# Exploring a nanobody interface with a DUF2922 family protein

The target is a member of the DUF2922 protein family, and the sequence used here may represent one domain of it. The binding site spans a helix, neighbouring strands and loops, with hydrophobic side chains bordered by charged residues and exposed backbone.

Target sequence: MEKKTLQMVFTTQGGSTMTISVNDPKSNLTDNEVKSAMEELITLGVFTSSTGDPIAKKSAQIITQTTQELSLA

The binder is a 113-residue nanobody (VHH), with this starting sequence: EVQLVESGGGVVQPGGSLRLSCVASRIPVSLTVFAWYRQTPGNQRDWLATINGDGKLTYADSVKGRFTVSRDNAKNTVYLQMNSLRPEDTALYYCRDMLRLYWGQGTLVTVSS

Predicted starting complex, target first:
């Protein structure tokens, strides 16, 4: 079974980072789709944190994990 | 796959009201950031409103005071209540999971006499 996680990392006003991780992102995401979404999340101010709001994109990645169940019978 | 299905679009007179629904599959609507957008032919999709997991609401200036977003966790549905509709509100309306980057297929709203 294959599992995908999208991680989006932002720089915050206080100089720290904020990471948003979600399971089951849309299939076949392009770099531009993720870049645009991160910019929009910053502009719309949808997140808050104790170290300040996200102000810039830092990085993003898709993590793919594959699990193979083994038969023990 | 996450699926988002909009409904509730239709034809309405200026000054009228409609309520749009967005039903989500496989994810709780309270665990993501949902947004409503609209699109007219030849233009990019315009952001209208957002509700996050904590229930924080934000609205575009063009719809503030006329449109209201709400959420029903038991039905896993996000709503857009549109009041005081104008002909310029005529568009295809989309809901979106902004974290997983899914779009619904859209529901058409036509405001005309």
């Amino acid at each position: 079974m294959e599992k995908k996680t999208l991680q989006m990392v932002f720089t915050t006003q206080g100089g720290s980072t904020m990471t948003i991780s979600v399971n089951d992102p849309k299939s076949n995401l392009t770099d531009n789709e993720v870049k645009s979404a991160m910019e929009e999340l910053i502009t719309l101010g949808v997140f808050t944190s104790s170290t300040g709001d996200p102000i810039a994109k830092k990085s993003a990645q898709i993590i793919t994990q594959t699990t193979q169940e083994l038969s023990l019978a | 796959e996450v699926q988002l299905v909009e409904s509730g679009g239709g034809v309405v007179q200026p000054g009228g009201s409609l309520r749009l629904s967005c039903v989500a599959s496989r994810i709780p609507v309270s665990l993501t950031v949902f947004a409503w957008y609209r699109q007219t032919p030849g233009n990019q999709r315009d952001w209208l409103a957002t509700i996050n997991g904590d229930g924080k609401l934000t609205y575009a200036d063009s719809v503030k005071g006329r449109f209201t977003v709400s959420r029903d966790n038991a039905k896993n549905t996000v709503y857009l209540q549109m009041n005081s509709l104008r002909p310029e509100d005529t568009a295809l309306y989309y809901c979106r999971d902004m974290l997983r980057l899914y779009w619904g297929q859209g529901t058409l709203v036509t405001v005309s006499s």

Numbering runs sequentially along each chain, without an antibody numbering scheme. All structures and outcomes here come from computation, and no affinity has been measured.

At the start, the nanobody's CDR3 lies across the target's strands, helix and N23–K26 loop, while CDR1 and CDR2 meet the target's G45–F47 loop. Binder R96 forms a salt bridge with target E40, to which the framework residue Y37 also hydrogen-bonds. Each design is compared with the parent sequence, meaning the best one so far. Mutations are always in the binder.

## 1. L101I

L101I ranks about level with the parent sequence, which stays in place. Isoleucine touches target L29, V34 and A37 just as leucine does, as suits a side chain of equal size and similar hydrophobicity. Binder Y102 loses its hydrogen bonds to the backbone of target D24 and P25, with little apparent net cost.

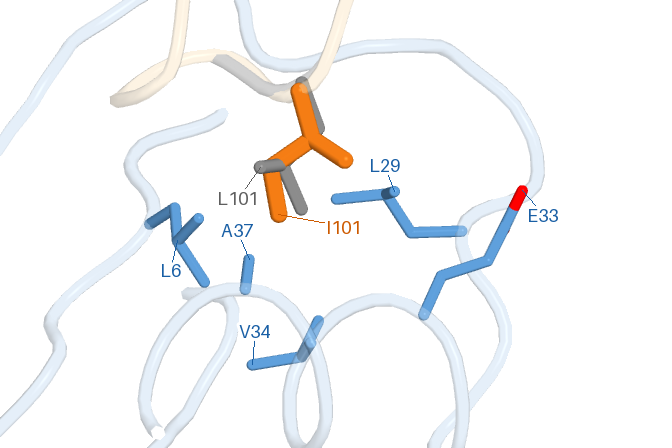
L101I is shown near target L29, V34 and A37, with the old side chain gray, the new one orange and target residues blue. Each close-up shows one of several predicted models, with close polar atoms joined by dashes; some don't hold up in repeat predictions, and the text doesn't count them.

## 2. T50N/R100D/Y102K

T50N/R100D/Y102K is predicted to impair binding severely and is dropped. The model cannot place this design reliably, so only the old contacts offer clues.

Binder T50 rests against target V46. Binder R100 lies along target V22, D24 and P25 and hydrogen-bonds to the backbone of N23 and K26, while binder Y102 engages the same loop. An aspartate near target D24 could be repelled, but the mutations cannot be judged separately.

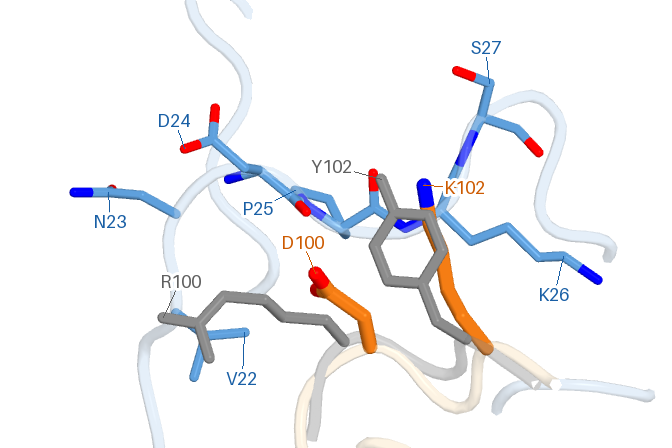
R100D and Y102K are overlaid on the parent's pose beside target V22 through S27.

## 3. L99A/R100G/L101I

L99A/R100G/L101I ranks far lower, and the parent sequence is kept. No dependable pose emerges. In the parent, binder L99 reaches target I20, V22, L41 and F47, a hydrophobic patch that alanine is probably too short to cover. Glycine removes the side chain at binder position 100 and makes the loop more flexible. Since L101I alone is tolerated, suspicion falls on these other mutations.

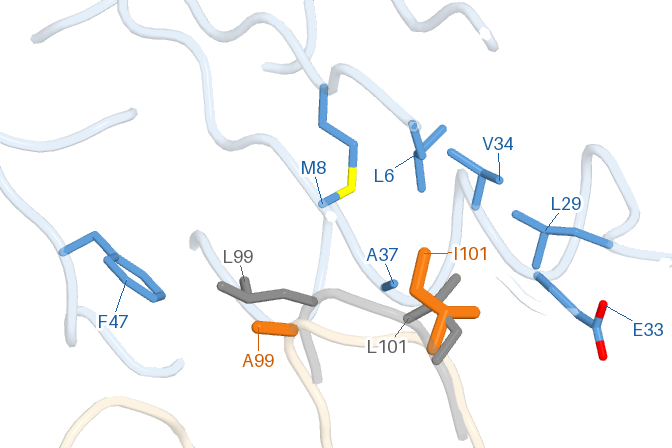
L101I and L99A appear among target L6, M8, L29, V34, A37 and F47.

## 4. V33S/N52R

With V33S/N52R, the nanobody is much less likely to bind, by the model, and the design is discarded. Its placement is uncertain. Binder V33 normally touches target V46 and F47, and binder N52 hydrogen-bonds to the backbone of V46. Serine offers less nonpolar surface, and arginine may be too long to reproduce that bond. Either could unsettle this edge of the interface.

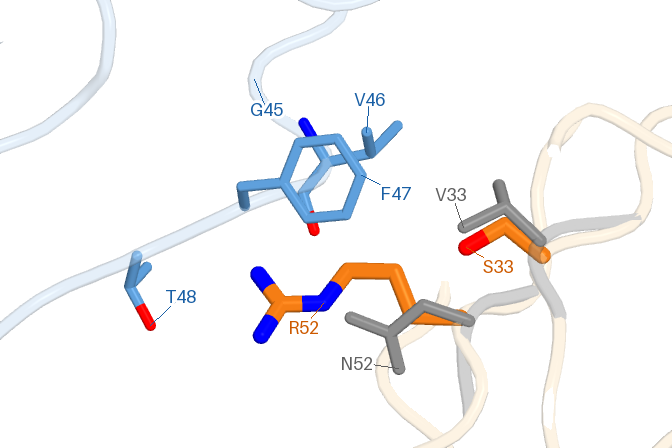
V33S and N52R are superimposed on the parent's pose next to target G45 through T48.

## 5. V33Y

V33Y is predicted to improve binding and becomes the parent sequence. Tyrosine keeps valine's contacts with target V46 and F47 and extends to L41, suggesting that there is room here for a broad aromatic ring.

The surroundings adjust too. Binder N52 and D54 gain hydrogen bonds to target T48, and binder K56 gains one to the backbone of target F47. Binder M98 loses target L44, and binder L99 loses target F47. The mutation earns the credit, though its benefit may come partly through CDR2.

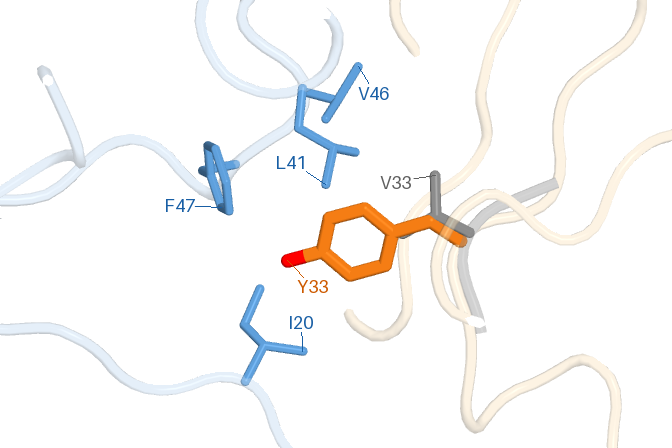
V33Y is shown with target I20, L41, V46 and F47.

## 6. R100L/L101S

R100L/L101S falls far below the parent sequence in the ranking and is not retained. The model finds no convincing arrangement. Leucine lacks the charge and side-chain hydrogen-bond donors that binder R100 brings to the target's N23–K26 loop. Serine puts a small polar group where binder L101 meets target L29 and A37. Both changes plausibly suit their surroundings poorly.

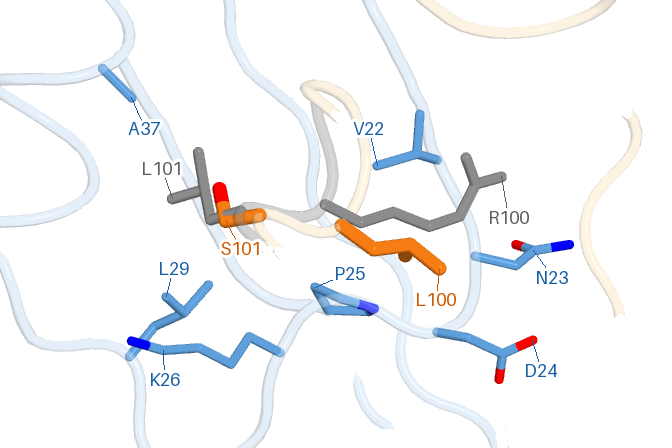
R100L and L101S are laid over the parent's pose near target V22 through K26, L29 and A37.

## 7. T32S/D54R

T32S/D54R leaves predicted binding essentially unchanged, so the parent sequence stands. Neither threonine nor serine at binder position 32 makes a lasting target contact. At binder position 54, arginine leans against target T48 in place of aspartate's hydrogen bond, and binder Y33 slips away from target L41. Tolerance of a charge reversal suggests that position 54 does not strictly need an acid.

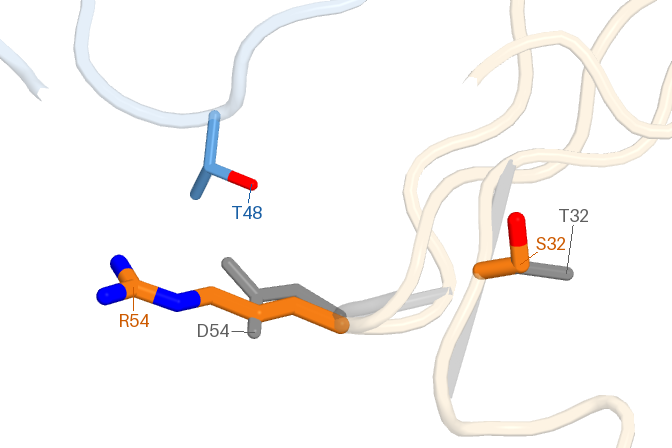
D54R and T32S are shown with target T48.

## 8. L101F

L101F ranks much lower and is set aside. Phenylalanine actually touches more of the target, adding L6, K26 and V34 to leucine's L29 and A37. Meanwhile, binder Y102 loses its hydrogen bonds to the backbone of target D24 and P25.

The ring may be displacing its neighbour. However, the same bonds disappear harmlessly in design 1, so the contacts do not fully explain the drop.

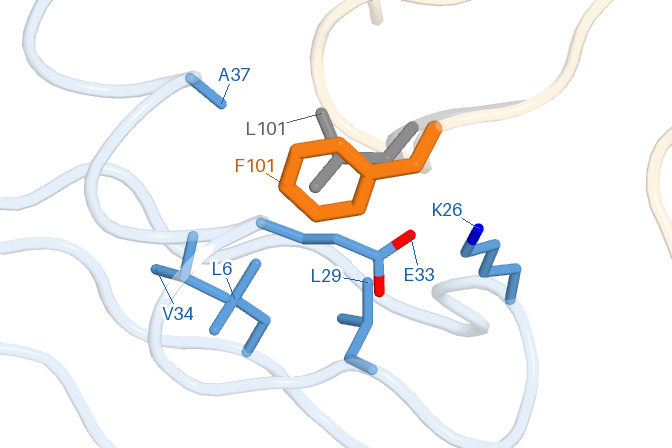
L101F is shown among target L6, K26, L29, E33, V34 and A37.

## 9. L31H/L99I/L101F

L31H/L99I/L101F is more likely to bind, by the model, and takes over as the parent sequence. Binder position 31 has no persistent target contact before or after. Binder I99 keeps target I20 and V22 but trades L41 for M8. Binder F101 meets target L6, K26, L29, E33, V34 and A37, and this time binder Y102 keeps its backbone hydrogen bonds. Binder Y33 shifts from target L41 to I20, and binder T58 reaches target V46.

Comparison with design 8 shows that the effect of L101F depends on its context. Isoleucine's different branching may let CDR3 accommodate the ring, although a contribution from L31H cannot be excluded.

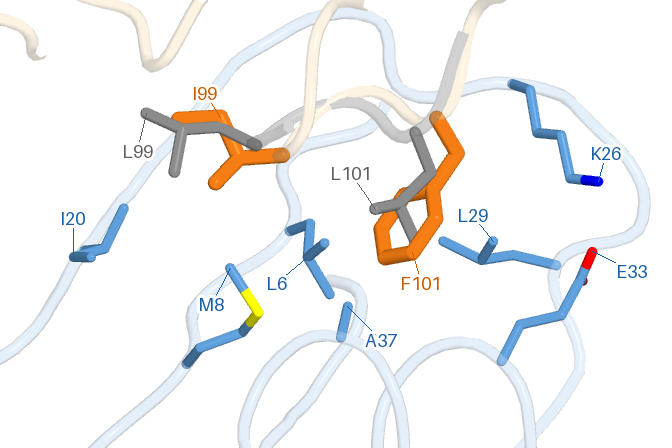
L101F and L99I appear with target L6, M8, I20, K26, L29, E33 and A37.

## 10. Y33L/T58L/F101W

The model predicts a large loss of binding for Y33L/T58L/F101W, and the parent sequence remains. The pose is too uncertain to read. The design removes binder Y33's ring from target I20, V46 and F47, enlarges binder T58 beside target V46, and replaces F101 with a bulkier ring. All the new residues are hydrophobic, so shape may be the problem, though no single mutation can be blamed.

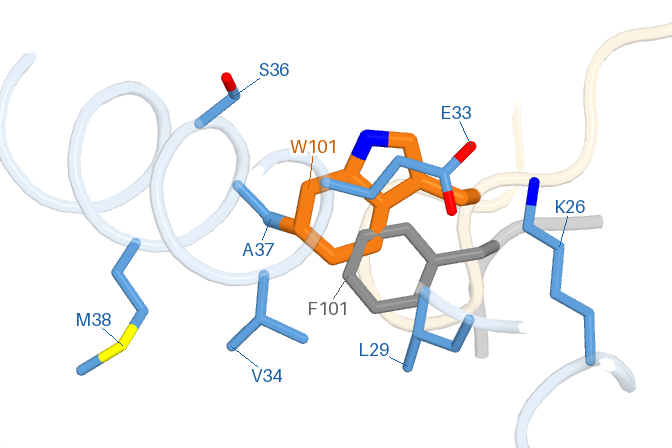
F101W is shown near target K26, L29, E33, V34, A37 and M38.

## 11. D54N/F101I

D54N/F101I ranks far lower and is not carried forward. Binder I101 still touches target L29, V34 and A37 but gives up L6, K26 and E33. Binder N54 no longer holds target T48. Binder N52's hydrogen bond to T48 and binder K56's to the target F47 backbone also vanish, as does binder Y33's contact with target I20. Binder Y37 gains contact with target E40.

Isoleucine substitutes adequately for leucine in design 1, but may underfill the space phenylalanine now occupies. The loosened CDR2 could matter as well.

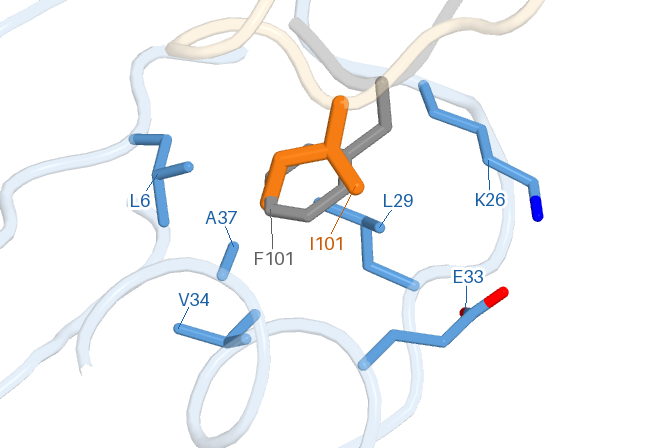
F101I is shown with target L6, K26, L29, E33, V34 and A37.

## 12. F101W/Y102I

By the model, F101W/Y102I is far less likely to bind, and it is dropped. No reliable complex is predicted. Isoleucine lacks the ring and hydroxyl that binder Y102 presents to target D24, P25 and K26. Tryptophan may also crowd binder F101's place between target L29 and the helix, which would fit design 10, but it is not tested alone in either design.

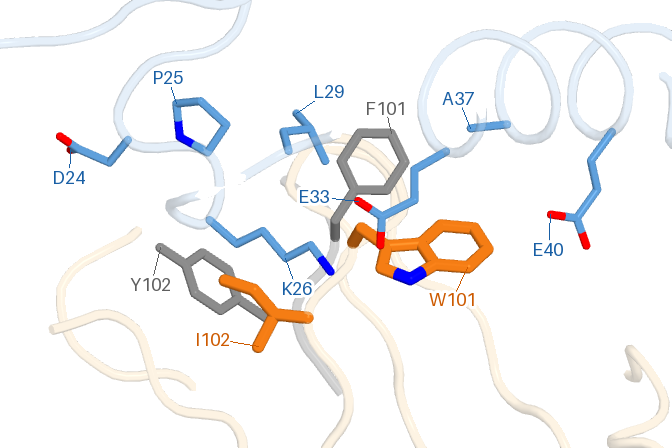
F101W and Y102I are overlaid on the parent's pose near target D24, P25, K26, L29, E33 and A37.

## 13. I99T/Y102L

I99T/Y102L is predicted to weaken binding greatly, leaving the parent sequence in place. The model does not settle on a pose. Threonine is branched like binder I99, but it is smaller and brings a hydroxyl toward the nonpolar target residues M8, I20 and V22. Leucine cannot reproduce the side-chain hydrogen bonding of binder Y102. Either loss could be responsible.

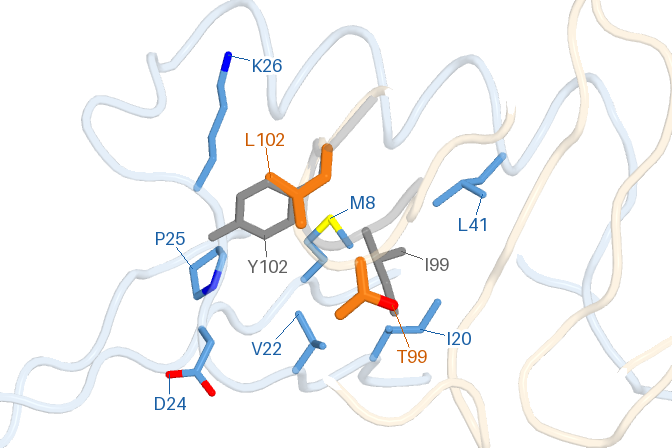
I99T and Y102L are superimposed on the parent's pose with target M8, I20, V22, D24, P25, K26 and L41.

## 14. R100T

R100T ranks far lower and is discarded. It has no trustworthy pose, but as a lone mutation it shows directly that this position matters to the prediction.

Binder R100's bond to target K26 runs from backbone to backbone, so threonine could in principle keep it. What threonine lacks is the reach to lie along target V22, D24 and P25 and donate to the N23 backbone, as well as a positive charge near D24. This reading also fits the designs carrying aspartate, glycine or leucine here.

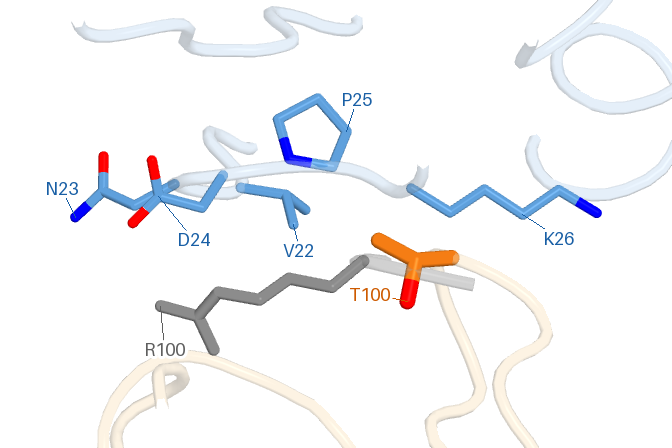
R100T is shown beside target V22 through K26.

## 15. R96K/I99H/R100G

A steep fall in predicted binding follows R96K/I99H/R100G, and the parent sequence is retained. The binding geometry is unresolved. Lysine keeps binder R96's charge, though it may not reproduce the salt bridge with target E40. Histidine brings polarity to binder I99's site on target M8, I20 and V22. Given design 14, losing R100 may be enough, so little can be concluded about the other mutations.

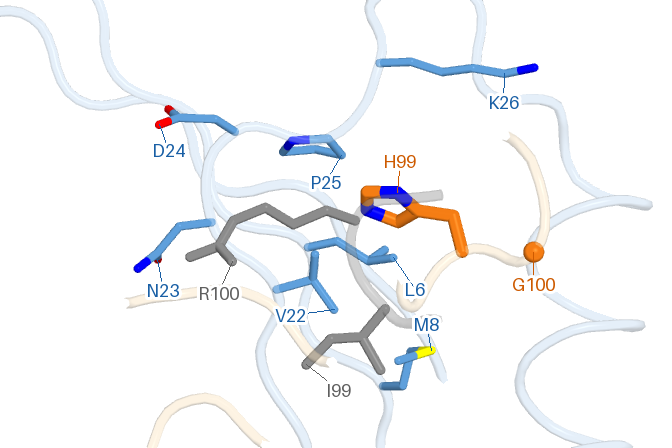
I99H and R100G appear with target L6, M8 and V22 through K26.

## 16. F34N/G53N

F34N/G53N ranks higher and becomes the parent sequence. Neither binder position, in CDR1 or CDR2, makes sustained contact with the target before or after. The only contact change is that binder M98 leaves target E40, which does not explain the gain. The asparagines may influence the shape of the nanobody's loops, but their individual effects are unknown.

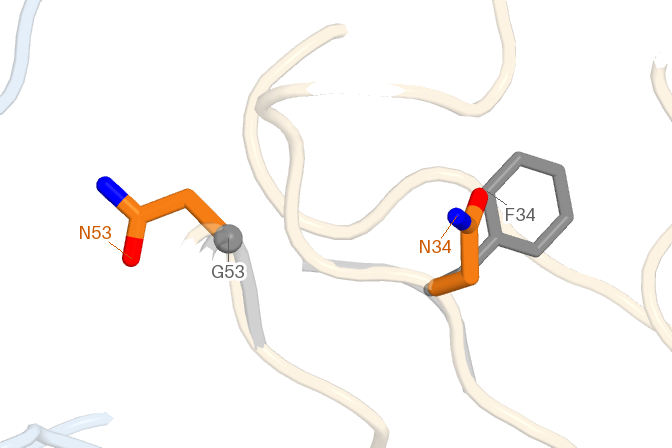
F34N and G53N are shown, with no target residue close enough to be drawn.

## 17. T32V/M98V

T32V/M98V is predicted to impair binding heavily and is not adopted. The model cannot position it with any certainty. Binder T32 only grazes target V22, while binder M98 rests against target L41. A short, branched valine may fail to match methionine's flexible reach, although T32V could also disturb CDR1.

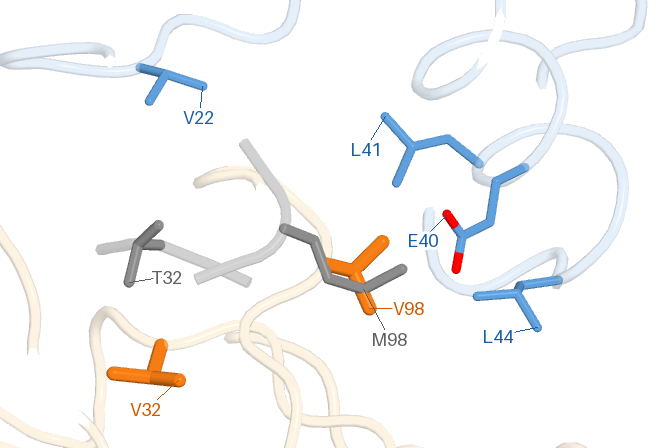
M98V and T32V are shown with target V22, E40, L41 and L44.

## What the target wants from a binder

The best design is design 16, which carries L31H/V33Y/F34N/G53N/L99I/L101F. It ranks far above the starting nanobody, and its interface is predicted with confidence.

Final sequence: EVQLVESGGGVVQPGGSLRLSCVASRIPVSHTYNAWYRQTPGNQRDWLATINNDGKLTYADSVKGRFTVSRDNAKNTVYLQMNSLRPEDTALYYCRDMIRFYWGQGTLVTVSS

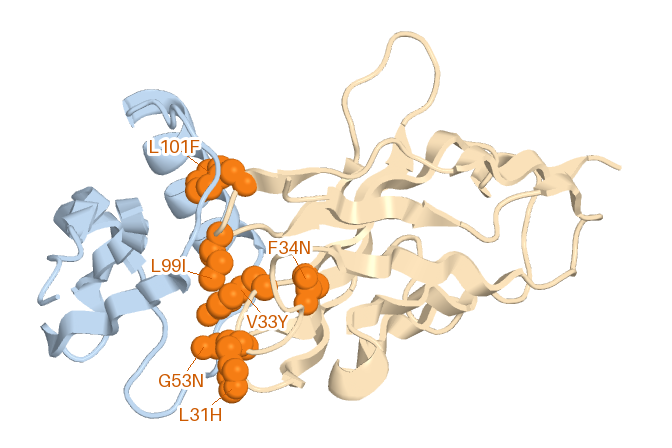
The final complex shows the target in pale blue and the binder in pale orange, with side chains that differ from the start as orange spheres.

The predictions favor a CDR3 that covers the target's hydrophobic surface while securing the adjacent loop. Binder I99 supplies an aliphatic side chain for target M8, I20 and V22, and binder F101 supplies a ring between target L6, L29 and the helix. That ring is favored only in the company of L31H and L99I. Binder R100 provides a long, positive hydrogen-bond donor along target V22–K26, and binder Y102 provides a ring and hydroxyl for the same loop. Binder R96 and Y37 pair with target E40, while binder M98 covers target L41.

On the other side, the model prefers tyrosine at binder position 33, spanning target I20, L41, V46 and F47. Polar CDR2 residues N52, D54 and K56 hydrogen-bond to the target's V46–T48 stretch, with position 54 appearing to allow some variation.

The clearest change to avoid is replacing binder R100. Evidence from combined mutations also argues against small or polar residues at binder position 99, serine or tryptophan at 101, and loss of tyrosine at 102. Extra contacts alone do not ensure a higher rank, so the predictions favor judging each side chain together with its neighbours.